# Mutating a minibinder against Gar1

The target was the H/ACA RNA-protein complex protein Gar1, from the TACK group: MQRLGKVISVSPSQNIIIEIKKPNKIGTIVVDENLKMVGKIFDIIGPTVSPYIIIKPTIKKPEKLVGEKVYSIISKKKRRKNNEQR

The starting design was a 92-residue minibinder: MSEEEFLRELERFLRRVEGGGTLSQEEMLRIAARRGELVERFGEDSPERRDFARAYVYAYELQSADPSDPENRRARREAVIEVLRIFLRKFQ

Backbone model:
């Protein structure tokens, strides 16, 4: 789970806007601090070094997220490490 | 691009949108190339950084508006105008 940042605003299209410093992937699931899904990354626009992420929400009132932290779930393949060492 | 040229470009864009036009992606990218320096000057949570982000995304959405939904396009235009005016006033 990777922190994306704080929600800047909800656009006229009802999309969630976040500015980040690192690229993310279109379609990535976005969650709140309680791991509740709030949407998916719909588009990435702006300069490469500081893009804006546009998230299409799956919740009814995305404006309640303004100023809140959100996170991406990046899990295409899991790699098991020695966390279960014996 | 100097700050004066940057602000002149934004004022030109505001007048165009007020007159019923749109902002092209190339025009927005020209301004956005300068954004990194301005964003670092104002800090991560500054109103200026937030307002420019809104202006950029709202203009992008206006440019992408569905021509078959004119009410939605009007709402997007009004949002661009409002946020561009807010941003430009911070440099007056």

The site on Gar1 comprised strands bearing the hydrophobic Ile17, Ile45, Tyr52 and Ile54, together with the acidic Glu19 and Asp43, a serine-rich stretch around Pro12, and a loop containing Pro47. The binder met it mainly through helix 3, with further contacts from helices 2 and 4.

All structures and binding effects here came from computation, not experiment. Each candidate was made from, and compared with, the best design so far, called the incumbent. Mutated residues always belong to the binder.

## Candidate 1: Met57, His58, His61

Methionine in place of Val57, with histidine in place of both Tyr58 and Glu61, gave a candidate predicted to bind far more weakly. Val57 had rested against Gar1's Ile17, Tyr52 and Ile54, while the other two had hydrogen-bonded to target serines. No reliable complex emerged, so the loss could not be traced to one mutation.

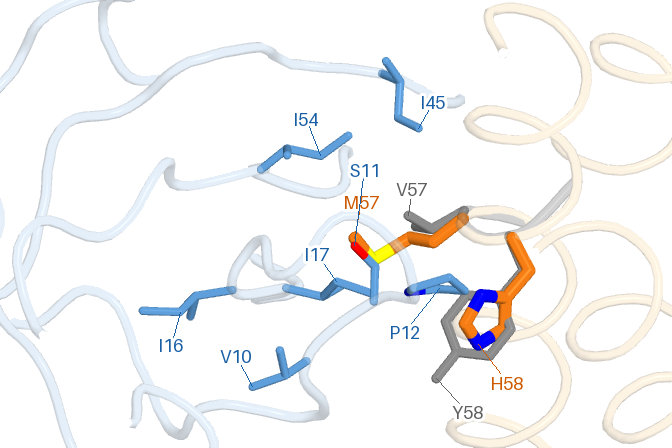
Met57 and His58 overlaid on the earlier pose near Gar1's Pro12, Ile17 and Ile54, with old side chains gray, new ones orange and target residues blue. Here and below, any dashes link polar atoms that lie close in one sampled model; the text goes by what most predictions agree on, which may be fewer bonds.

## Candidate 2: Thr49, Glu54, Arg57

With threonine in place of Arg49, glutamate in place of Arg54 and arginine in place of Val57, predicted binding was much weaker. The binder's placement was uncertain. Plausibly, it suffered from losing Arg49's salt bridge to Gar1's Glu19 and from bringing a charge into Val57's hydrophobic surroundings.

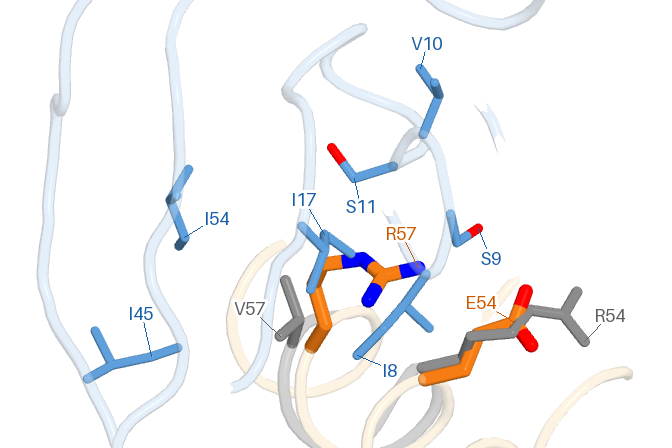
Arg57 and Glu54 overlaid on the earlier pose near Gar1's Ser9, Ile17 and Ile54.

## Candidate 3: Ser32, Glu45, Trp61

This candidate carried serine in place of Ala32, glutamate in place of Asp45 and tryptophan in place of Glu61, and was predicted to bind far more weakly. The original residues had, respectively, touched Gar1's Pro47, paired with its Lys6 and hydrogen-bonded to its Ser11 and Ser13. Bulky tryptophan seemed a poor partner for those serines, although no dependable structure confirmed this.

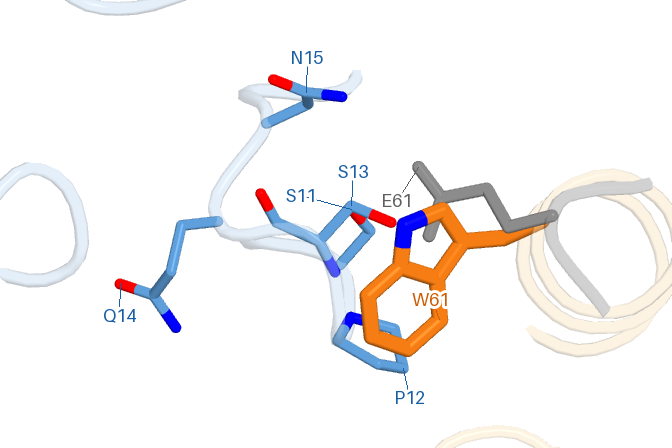
Trp61 overlaid on the earlier pose near Gar1's Ser11, Ser13 and Asn15.

## Candidate 4: Ser32, Ser53, Tyr76

Serine in place of both Ala32 and Ala53, plus tyrosine in place of Arg76, greatly weakened predicted binding. The alanines had lain against Gar1's Pro47 and Tyr52, and Arg76 had hydrogen-bonded to its Ser13. Burying hydroxyls at nonpolar contacts may have been costly, but the new geometry was unresolved.

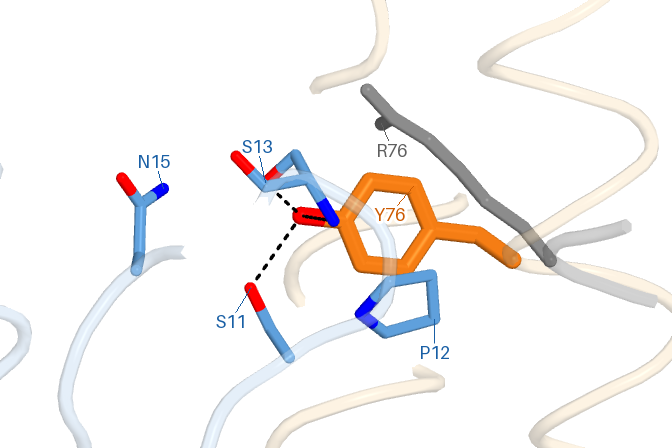
Tyrosine in place of Arg76, near Gar1's Pro12 and Ser13.

## Candidate 5: Ala61

With alanine in place of Glu61, the binder was predicted to bind far more weakly. It no longer had a well-defined position on the target. This single mutation suggested that the carboxylate, which had accepted hydrogen bonds from Gar1's Ser11 and Ser13, helped anchor helix 3.

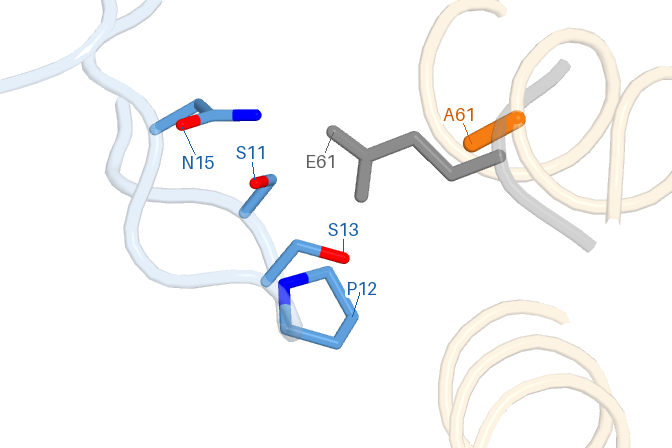
Alanine in place of Glu61, near Gar1's Ser11 and Ser13.

## Candidate 6: Lys49

Lysine in place of Arg49 gave a candidate predicted to bind more tightly, and it succeeded the starting design as incumbent. Lysine kept the positive charge and the salt bridge to Gar1's Glu19, while the binder's Arg35 lost a hydrogen bond to target Ser50. These contacts did not explain the gain.

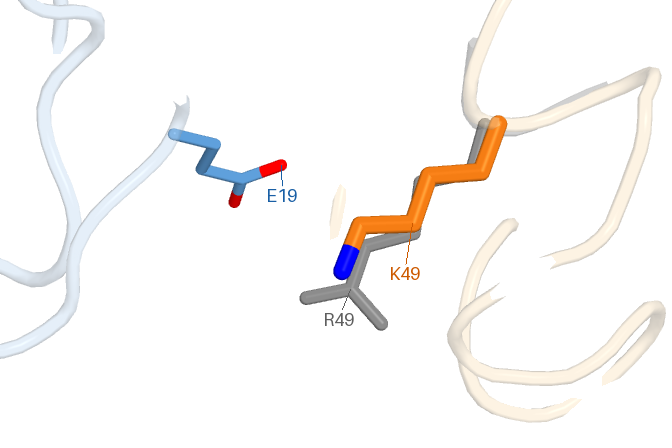
Lysine in place of Arg49, beside Gar1's Glu19.

## Candidate 7: Leu76

Leucine in place of Arg76 tightened predicted binding and was carried forward. A hydrogen bond to Gar1's Ser13 gave way to contact with its Pro12, whose nonpolar ring probably suited leucine. Target Ser13 also lost its bonds to the binder's Glu61 but gained one to Asn72, and the binder's Tyr60 settled against target Asp43.

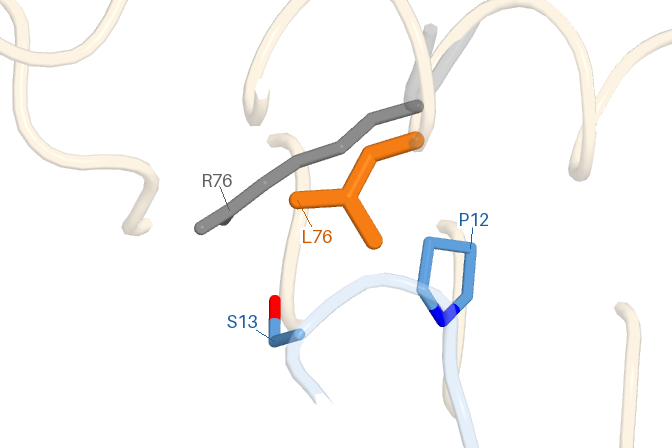
Leucine in place of Arg76, beside Gar1's Pro12 and Ser13.

## Candidate 8: Ser69

With serine in place of Asp69, the design was predicted to bind more weakly, and the incumbent stayed. Neither side chain made lasting contact with Gar1 from this loop, so the interface offered no explanation.

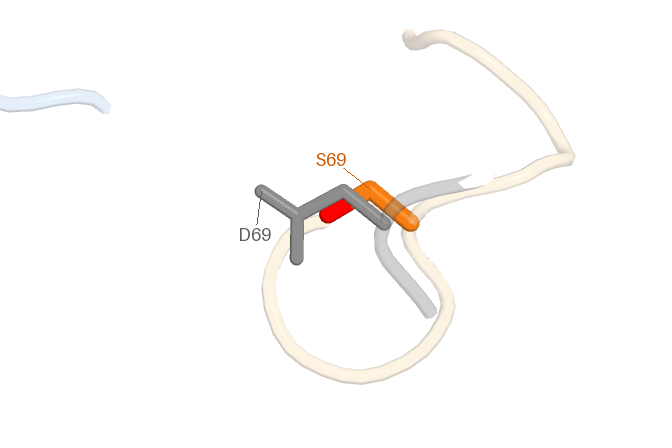
Serine in place of Asp69, with no target residue close enough to draw.

## Candidate 9: Met60, Leu61, Tyr72

Methionine in place of Tyr60, leucine in place of Glu61 and tyrosine in place of Asn72 made predicted binding far weaker. Tyr60 had hydrogen-bonded to Gar1's Asp43, Glu61 to its Ser11 and Asn15, and Asn72 to its Ser13. Disturbing so many polar partners may explain why no convincing complex formed in the model.

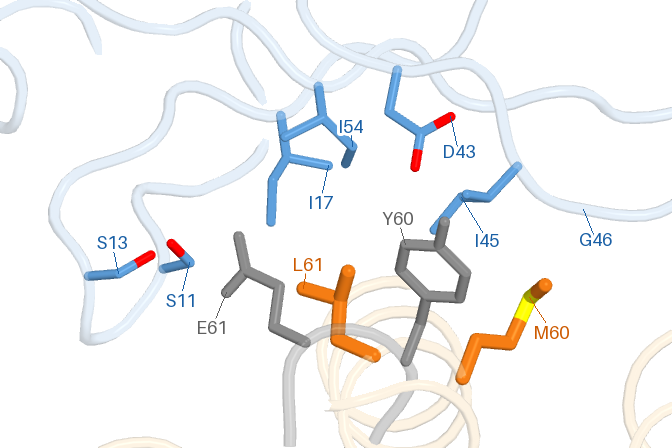
The Met60 and Leu61 mutations near Gar1's Ser11, Asp43 and Ile54.

## Candidate 10: Ala19, His58, Glu65

This candidate had alanine in place of Gly19, histidine in place of Tyr58 and glutamate in place of Ala65, and was predicted to bind far more tightly. It became the incumbent.

Of these positions, only 58 touched Gar1. Tyrosine had hydrogen-bonded to target Ser9 and lain against Ser11, Pro12 and Ile17, whereas histidine kept just Pro12. Among other shifts, the binder's Arg54 left target Ser9 to bond with the Val10 backbone, Leu29 reached target Pro47, and Arg35 regained its bond to target Ser50. The smaller ring may have let the binder reseat, or alanine may have steadied helix 1, but no mutation could be credited alone. His58 had also appeared in candidate 1, which cast suspicion on its companions there.

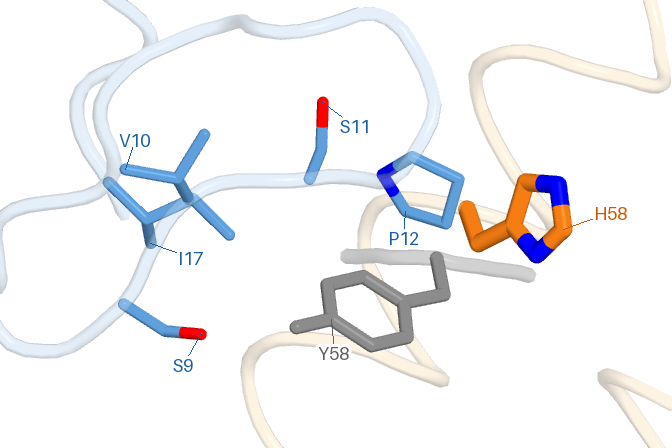
Histidine in place of Tyr58, near Gar1's Ser9, Pro12 and Ile17.

## Candidate 11: Trp33, Ile56, Trp57

Tryptophan in place of both Ala33 and Val57, with isoleucine in place of Tyr56, sharply weakened predicted binding. Ala33 had only grazed Gar1's Pro47, whereas Tyr56 and Val57 had covered the hydrophobic strands. The large rings may have crowded the interface, though the model was too uncertain to show it.

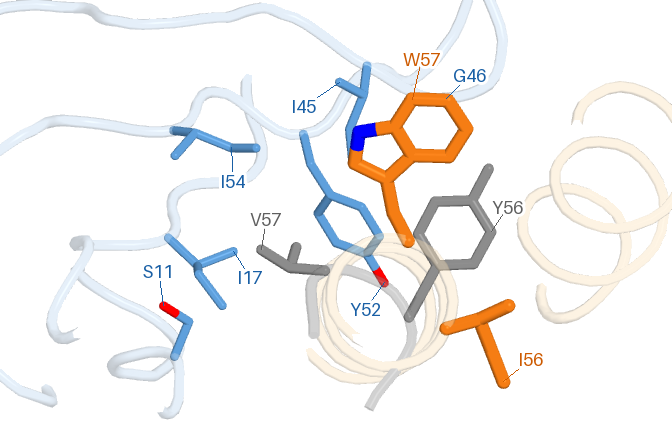
Trp57 and Ile56 overlaid on the earlier pose near Gar1's Ile17, Ile45 and Tyr52.

## Candidate 12: Val29, Ser57, Ala61

With valine in place of Leu29, serine in place of Val57 and alanine in place of Glu61, the candidate was expected to bind much more weakly. It could not be placed reliably. Ala61 had already been damaging alone, so any further cost at Gar1's Pro47 loop or hydrophobic strands remained unknown.

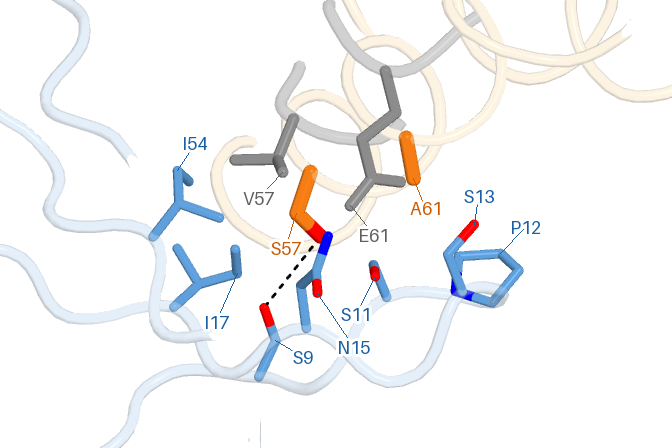
The Ser57 and Ala61 mutations near Gar1's Ser11, Ile17 and Ile54.

## Candidate 13: Lys35, Asn68, Ser69

Lysine in place of Arg35, asparagine in place of Ser68 and serine in place of Asp69 produced tighter predicted binding, and all three were kept. Lys35 preserved the salt bridge to Gar1's Glu19 and the bonds to its Ser50, trading a hydrogen bond to target Tyr52 for contact with Pro47. Neither loop residue engaged Gar1 steadily. Ser69 had been unfavorable alone, so its cost was either outweighed or dependent on context.

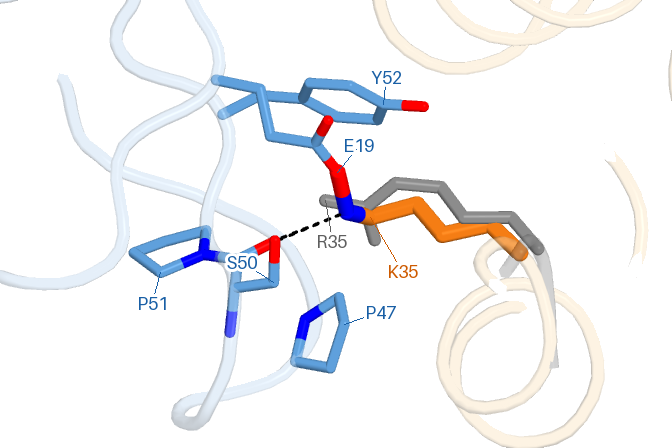
Lysine in place of Arg35, near Gar1's Glu19, Pro47 and Ser50.

## Candidate 14: Lys7, Arg35, Tyr91

Lysine in place of Leu7, arginine in place of Lys35 and tyrosine in place of Phe91 left predicted binding about the same, and the incumbent stood. Arg35 kept the salt bridge and recovered its hydrogen bond to Gar1's Tyr52, while positions 7 and 91 made no persistent target contact. Either basic residue apparently served at 35, a caution against crediting the previous gain to lysine.

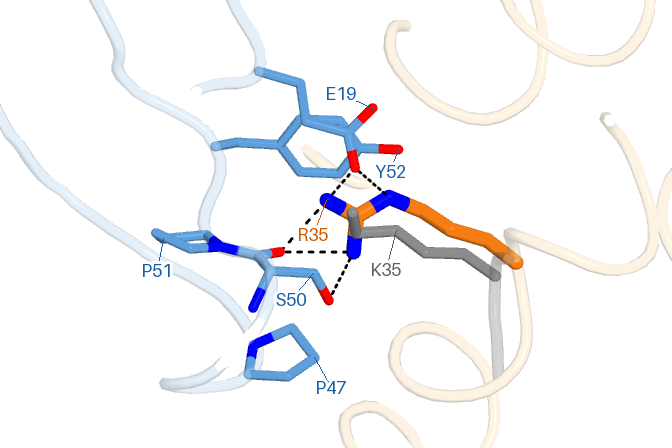
Arginine in place of Lys35, near Gar1's Glu19, Ser50 and Tyr52.

## Candidate 15: Gly56

With glycine in place of Tyr56, the binder was predicted to bind far more weakly. The ring's contacts with Gar1's Ile45, Gly46 and Tyr52 vanished, and the binder's Leu29 lost target Pro47. Lost packing was the likely cause, although flexible glycine may also have loosened helix 3.

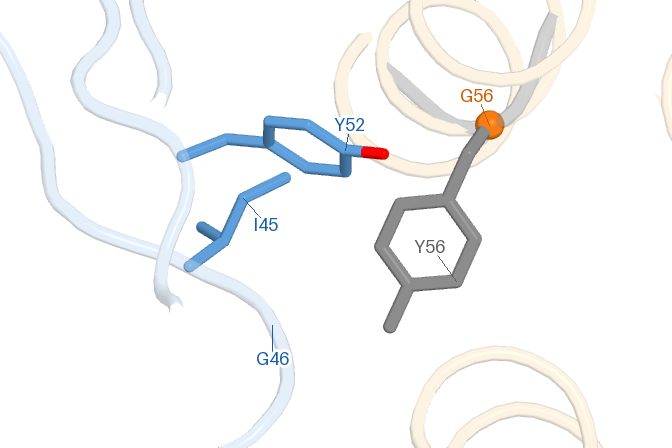
Glycine in place of Tyr56, near Gar1's Ile45, Gly46 and Tyr52.

## Candidate 16: Leu61

Leucine in place of Glu61 led to much weaker predicted binding. Leucine lay against Gar1's Asn15, Phe42 and Ile54 but could not reproduce glutamate's hydrogen bonds to Ser11, Ser13 and Asn15. Taken with the alanine result, this suggested that the position needed polar bonding, for which nonpolar bulk was no substitute.

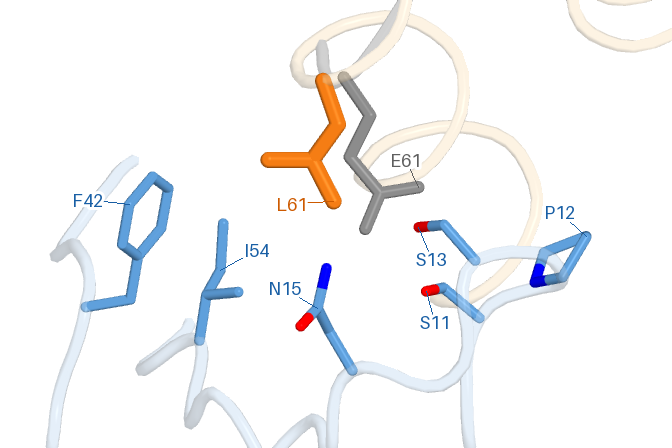
Leucine in place of Glu61, near Gar1's Ser11, Asn15 and Phe42.

## The final design

The best design was candidate 13: MSEEEFLRELERFLRRVEAGGTLSQEEMLRIAARKGELVERFGEDSPEKRDFARAYVHAYELQSEDPNSPENRRALREAVIEVLRIFLRKFQ

It carried Ala19, Lys35, Lys49, His58, Glu65, Asn68, Ser69 and Leu76, and was predicted to bind far more tightly than the starting design, with a confidently modelled interface.

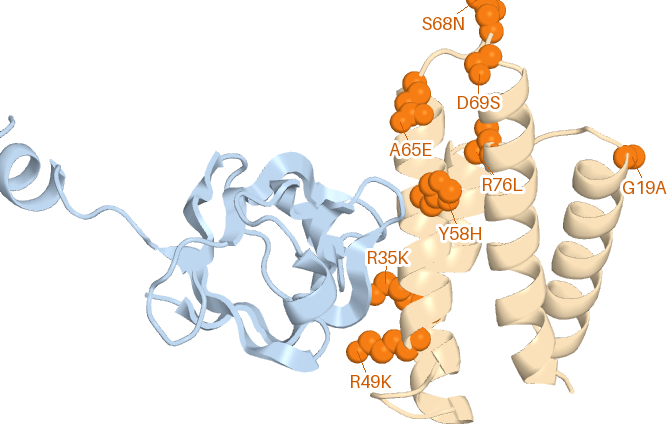
The final complex, with Gar1 pale blue, the binder pale orange and side chains that differ from the start as orange spheres.

## What Gar1 wanted from a binder

The predictions favored a helix laying Ala53, Tyr56, Val57 and Tyr60 across Gar1's Ile17, Ile45, Tyr52 and Ile54, with Tyr60 also bonding to target Asp43. The case for a substantial side chain at 56 rested on a single mutation. That for a compact hydrophobic one at 57 came only from combinations.

Around this core, they favored glutamate at binder position 61, facing target Ser11, Ser13 and Asn15, and positive charges facing target Glu19: lysine at 49, and lysine or arginine at 35. Gar1's Pro12 suited leucine at 76 and accommodated histidine at 58, while the binder's Leu29 and Ala32 covered target Pro47.

The predictions argued most clearly against making position 61 nonpolar or stripping the side chain from 56, and more tentatively against charged, polar or oversized residues at 57.